Engineer: The binder covers a surface of strands, loops and a short helical stretch on ribosome maturation factor RimM.

The target sequence is MENYLIGKIMNTHGVKGELLVKPLTDFDRFVKDKEVFTLEPFIKFKIKKVRHHNKGLLVSFYDYDNINLVVNLKGLLLYTNEKPTLLEDEYHFNELIGLEVYNQDNILRGIVKEVIEVPQGHLLRIEVGETLKLVPFNKQFVKEVKDNHLIINEIEGLL

The starting 83-residue minibinder is QNNFFPSSSSKRQKLMVAAFKKMLKIQKKVEKGISKEELDKALDELEEEYPFFFPMLFAMLMISLGEEPKPPKNGIVRRNFFQ

Here is the predicted structure of the unmutated complex.
Amino acid sequence: MENYLIGKIMNTHGVKGELLVKPLTDFDRFVKDKEVFTLEPFIKFKIKKVRHHNKGLLVSFYDYDNINLVVNLKGLLLYTNEKPTLLEDEYHFNELIGLEVYNQDNILRGIVKEVIEVPQGHLLRIEVGETLKLVPFNKQFVKEVKDNHLIINEIEGLL
Amino acid sequence: QNNFFPSSSSKRQKLMVAAFKKMLKIQKKVEKGISKEELDKALDELEEEYPFFFPMLFAMLMISLGEEPKPPKNGIVRRNFFQ
Repeated sequence: MENYLIGKIMNTHGVKGELLVKPLTDFDRFVKDKEVFTLEPFIKFKIKKVRHHNKGLLVSFYDYDNINLVVNLKGLLLYTNEKPTLLEDEYHFNELIGLEVYNQDNILRGIVKEVIEVPQGHLLRIEVGETLKLVPFNKQFVKEVKDNHLIINEIEGLL
Repeated sequence: QNNFFPSSSSKRQKLMVAAFKKMLKIQKKVEKGISKEELDKALDELEEEYPFFFPMLFAMLMISLGEEPKPPKNGIVRRNFFQ
């Protein structure tokens, strides 16, 4: 069973067992009731609560509800056994260029002209009429990718 | 008033949309003429308010303002999961 690195415990936060965690992968890994663990020492946790903080996530674990139970966890790496879905969400960039772009109402909006690398992922540059628009290539904005088209979640101002 | 990453996928989606809309407001101000000082302040505020989304939003803004885009390094792209 493979161990996937997902974060690092940076510090304690408050006195009720919250930990400031720097995520080292996408944010869907830190979800209530998901199991995570450290490796050295091996300690298994179940996530009780996740909330935002300016420099990361505030994570608490079931059965670890005060600072005295978590103070020694600072600096430890967090892992999951949960297999990422990389193959389903991976594409050669040439597969994306030329795709027709439809919105959630199945209205044709444009054509993918370029794929651009940015921190944390990629953008699609889409020709919409005589303009070029940028759409983050993620599950929030790109709902489906098919052989000859893709479907976006078009919010106001996106296109 | 803390607009950082929430625990549910619905709240994460709303947070991403809010962050994107704030980036679009900055872009409009730049198009109308913004001082470097005002831009730096707006970017600092964007980073403080939406730290997880900021690197991508900053890159989007810079590309929209004329920064040369970078092609995918390895030819493989991934549709990242944001909730």

Analyst: Its first and third helices lie against a largely hydrophobic patch that includes target L123, P136 and F141. Its tail follows target E117, then pairs with the backbone from target D89 to F93. All structures and binding effects here are computed, not measured.

Engineer: Do F5→Y and P72→K together favour binding or disfavour it?

Analyst: Neither, the predictions suggest, so the start remains the incumbent. Position 5 has no steady contact either way. K72 keeps proline's packing against target F93 and V115, trading contact with H122 for a backbone hydrogen bond to V115.

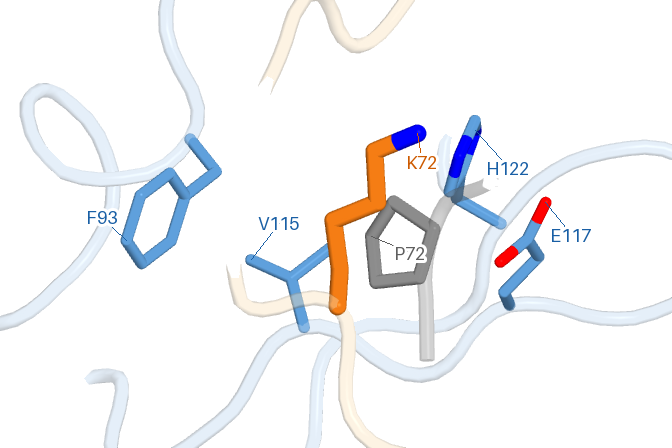
P72→K, with the old side chain gray, the new one orange, and target F93, V115, E117 and H122 blue. Dashes in these pictures mark polar contacts in a single prediction; the text goes by what most predictions agree on, which may be fewer bonds.

Engineer: Does the variant with F4→K and N80→Q weaken or strengthen the association?

Analyst: It is predicted to do neither, and the incumbent stays. Position 4 makes no lasting contact. Q80 retains the backbone bond to target K139 but loses asparagine's hydrogen bond to the target Q120 backbone.

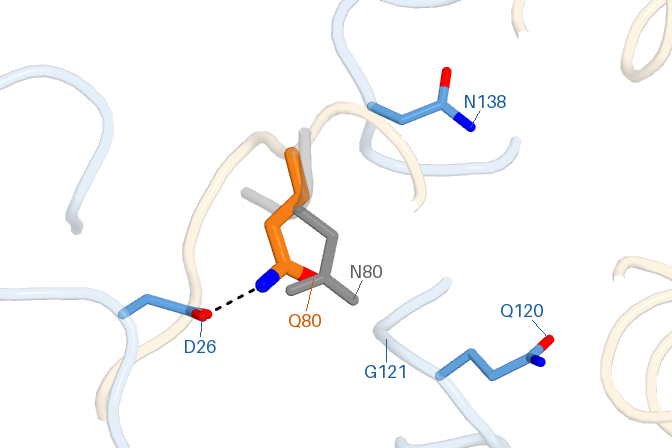
N80→Q with target D26, Q120, G121 and N138.

Engineer: Could N74→Y cost the binder some of its grip?

Analyst: No, the modelled grip tightens, and the change is kept. Asparagine has no steady partner, whereas tyrosine lies against target P23, D26, F27 and D28. Its broad ring may help by covering more surface.

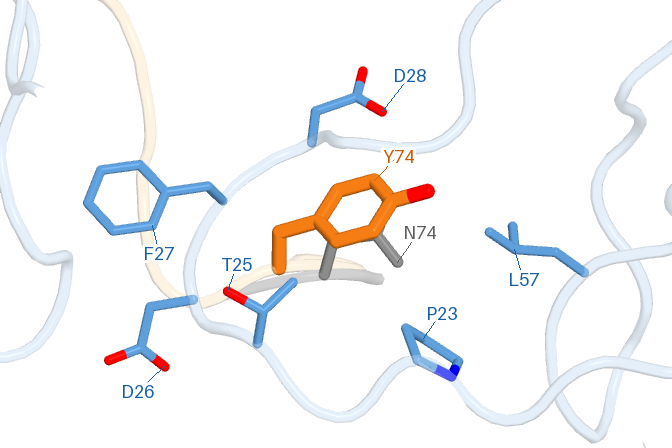
N74→Y near target P23, D26, F27 and D28.

Engineer: Does P69→M favour binding or disfavour it?

Analyst: It strongly disfavours predicted binding and is dropped. The loop proline rests on target I116, but with methionine the binder cannot be placed reliably. Proline's rigidity may help set the tail's path.

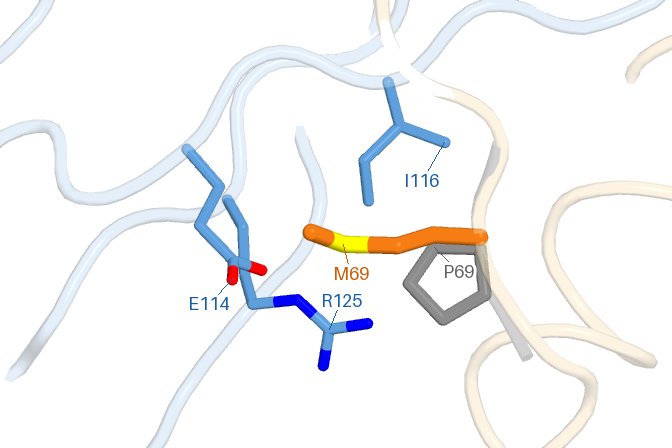
P69→M with target E114, I116 and R125.

Engineer: Does K21→Y weaken or strengthen the association?

Analyst: Neither, as modelled, so lysine stays. From the first helix it only grazes target I155. Tyrosine packs there and hydrogen-bonds to the target E156 backbone, but losses elsewhere, including binder F20 against target P136, may offset that.

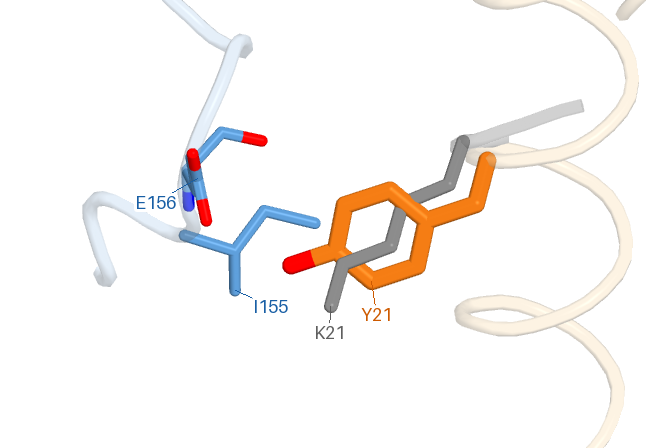
K21→Y beside target I155 and E156.

Engineer: Could M56→F loosen the binder's hold?

Analyst: No, the predicted hold tightens, making this the incumbent. In the third helix, methionine touches target P136. Phenylalanine also reaches target V118 and L123, and gains a backbone hydrogen bond with Q120. The ring probably fills this hydrophobic patch more fully.

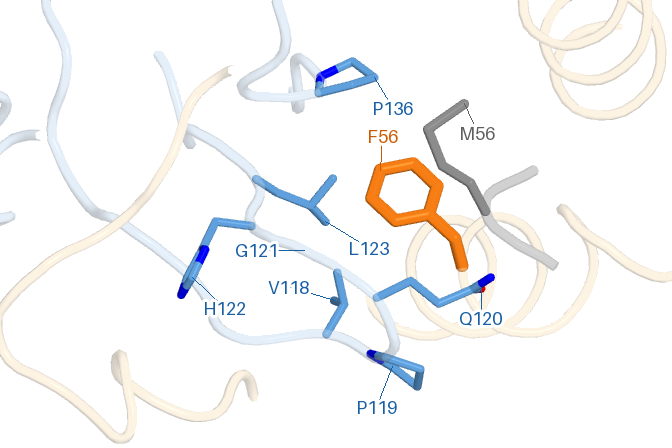
M56→F among target V118, Q120, L123 and P136.

Engineer: Do F20→I and G75→A favour binding or disfavour it?

Analyst: They favour it in the predictions, and both carry forward. In the first helix, the smaller I20 keeps target P136 and F141 but gives up I155 and L158, which binder L24 takes over. In the tail, A75 preserves the backbone bond to target F93. Neither change can be credited alone.

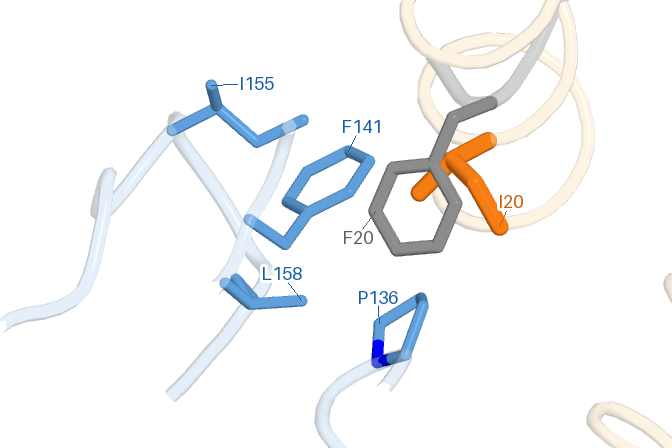
F20→I with target P136, F141, I155 and L158.

Engineer: Does the P72→F variant weaken or strengthen the association?

Analyst: It greatly weakens the computed association, so proline stays. Phenylalanine keeps target F93, V115 and H122 and adds E117, but binder K70 loses its backbone bond to that glutamate. Since the earlier variant tolerates lysine here, the bulky ring is a likelier cause than the loss of proline.

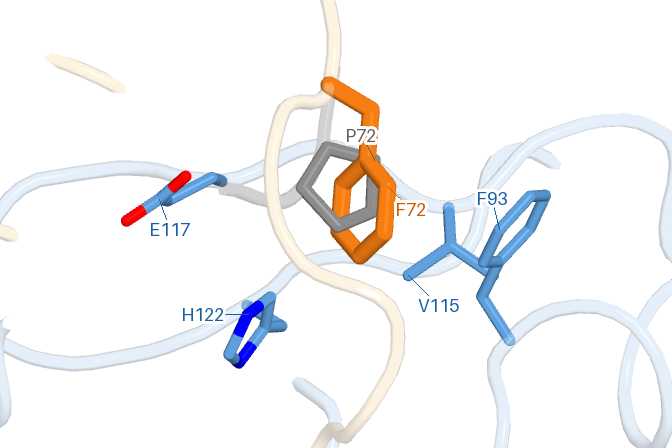
P72→F beside target F93, V115, E117 and H122.

Engineer: Could V17→L cost some grip?

Analyst: No, the expected grip stays about as before, and valine remains. Both residues reach target F141 from the first helix. Leucine swaps target Q140 for I155, while binder Q13 also leaves Q140, apparently an even trade.

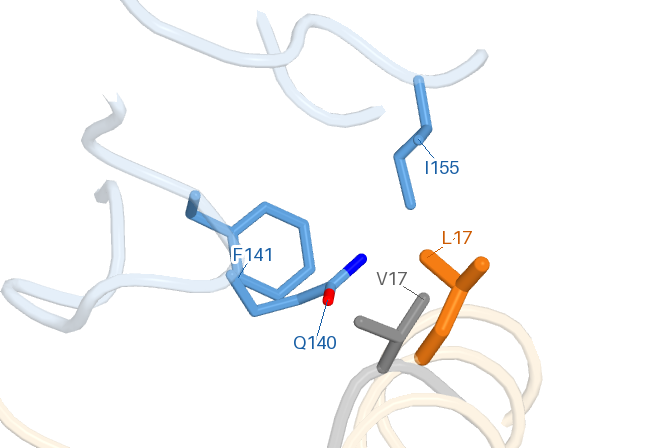
V17→L with target Q140, F141 and I155.

Engineer: Is F81→M favourable or unfavourable for binding?

Analyst: Neither, by prediction, so the incumbent stands. Near the tail's end, phenylalanine only brushes target Q120 and N138 in this comparison, and methionine finds no steady partner. There may be little to lose.

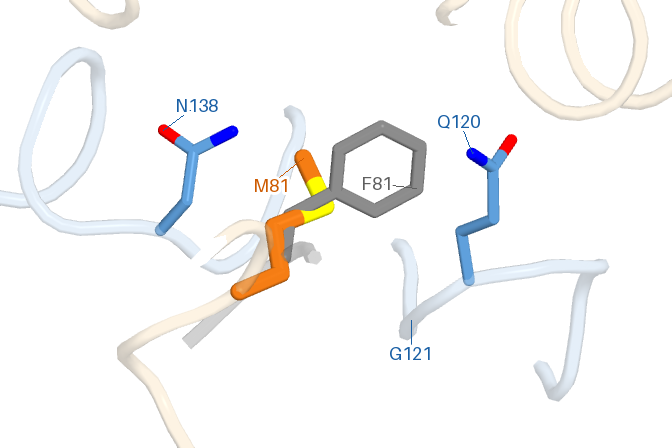
F81→M near target Q120, G121 and N138.

Engineer: Does M16→F weaken or strengthen the association?

Analyst: It strengthens the modelled association and joins the incumbent. Methionine hardly reaches target P136, N138 and F141 from the first helix, while phenylalanine packs against all three. A rigid aromatic face plausibly suits the proline and phenylalanine rings there.

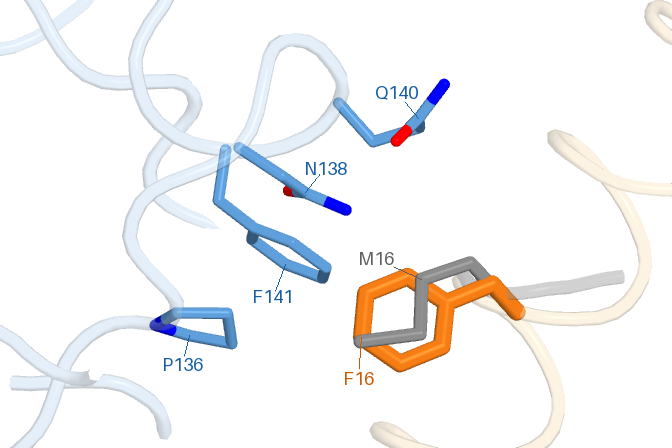
M16→F with target P136, N138, Q140 and F141.

Engineer: Could I76→V cost the binder some of its hold?

Analyst: Yes, the predicted hold loosens, so isoleucine stays. This strand residue sits against target F27, L86, E90 and H92. Valine keeps all four and adds packing and a backbone bond with target D26, so the contacts don't explain the loss. The smaller side chain may fill the site less well.

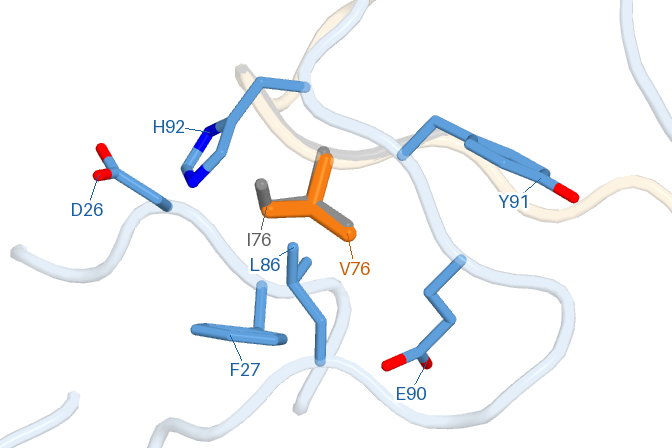
I76→V among target D26, F27, L86, E90 and H92.

Engineer: Does P69→Y favour binding or disfavour it?

Analyst: It heavily disfavours computed binding and is discarded. Tyrosine keeps target I116, adds E114 and R125, and hydrogen-bonds to E114, none of which explains the drop. Together with the methionine variant, it suggests that proline's backbone constraint matters more than extra contact.

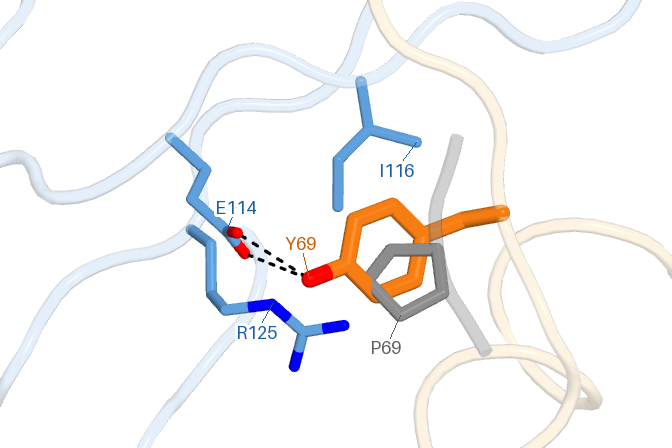
P69→Y beside target E114, I116 and R125.

Engineer: Does Y74→E weaken or strengthen the association?

Analyst: It is predicted to weaken it, so tyrosine stays, although in this incumbent it merely skims target F93. Glutamate gains hydrogen bonds with target L24, T25, D26 and H92, plus a salt bridge to R29. However, binder K70 loses its bond to target E117, and binder P72 leaves target V115 and H122. The new partners may pull the loop out of place.

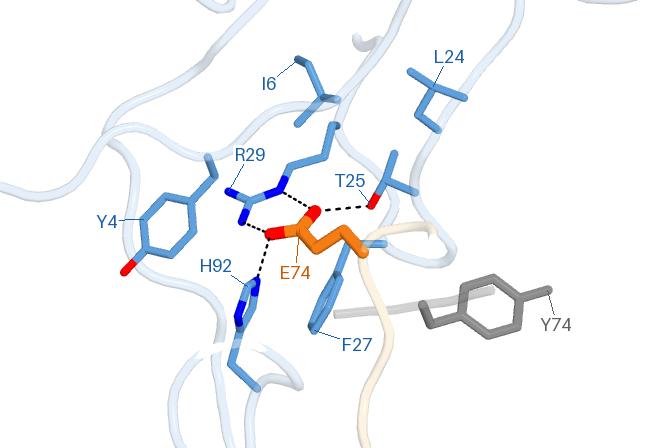
Y74→E with target L24, T25, F27, R29 and H92.

Engineer: Could I76→E cost some grip?

Analyst: Yes, the modelled grip loosens sharply, and the change is rejected. Glutamate keeps none of isoleucine's packing, the binder shifts, and binder P69, K70 and P72 lose their contacts with target I116, E117 and F93, respectively. A negative charge probably sits poorly beside the target's nonpolar F27 and L86 and acidic E90.

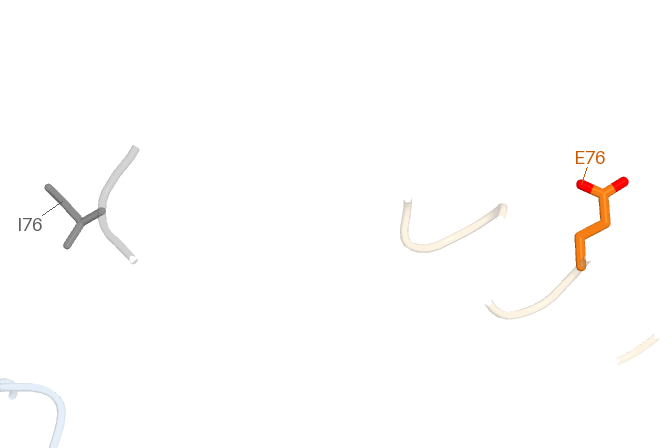
I76→E, with no target residue near enough to draw.

Engineer: Does Q83→M favour binding or disfavour it?

Analyst: Neither, it seems from the predictions, so glutamine remains. This terminal residue touches target K139, and methionine gives up that contact at no evident cost.

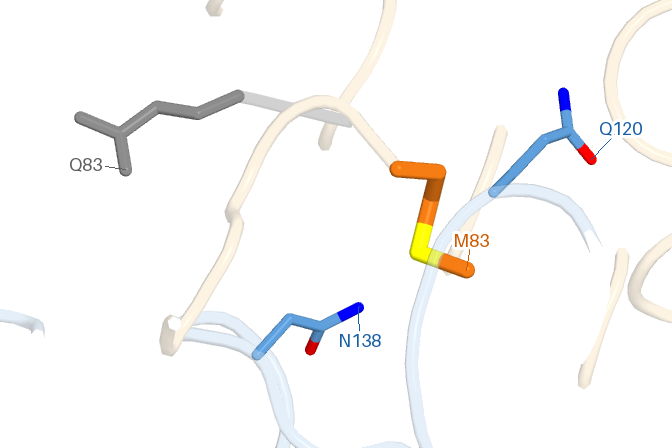
Q83→M with target Q120 and N138.

Engineer: Which design comes out best overall?

Analyst: The one carrying M16→F, F20→I, M56→F, N74→Y and G75→A. It is predicted to bind far better than the start, with a confidently modelled interface.

Its sequence is QNNFFPSSSSKRQKLFVAAIKKMLKIQKKVEKGISKEELDKALDELEEEYPFFFPFLFAMLMISLGEEPKPPKYAIVRRNFFQ

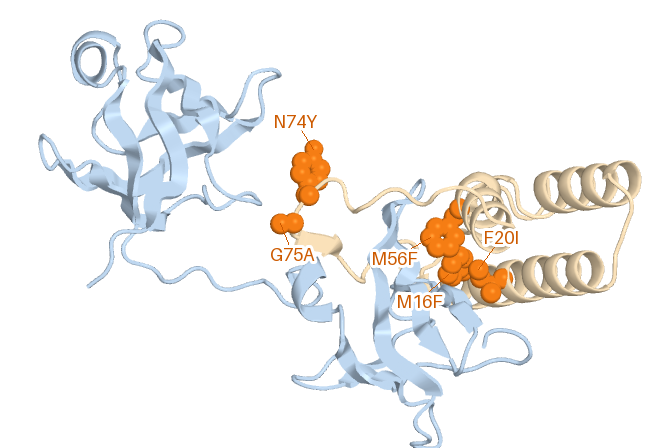
The final complex, with the target pale blue, the binder pale orange and the changed side chains as orange spheres.

Engineer: What does this target want from a binder?

Analyst: On the helices, the predictions favour hydrophobic packing around target P136, with aromatic rings at binder 16 and 56. I20 and A75 are supported only as a pair. Along the tail, they favour proline at 69, tyrosine over asparagine or glutamate at 74, and isoleucine at 76, with proline retained at 72. Binder K70, A75, V77 and R79 supply backbone bonds, and R79 forms a salt bridge with target D89, though no variant tests 70, 77 or 79.

The changes tried at 4, 5, 17, 21, 80, 81 and 83 make little difference. The predictions argue against replacing P69, putting a bulky ring at 72, shrinking 76, or making 74 or 76 acidic. Extra contacts are no guarantee, especially when they come with the loss of the tail's backbone bond to target E117.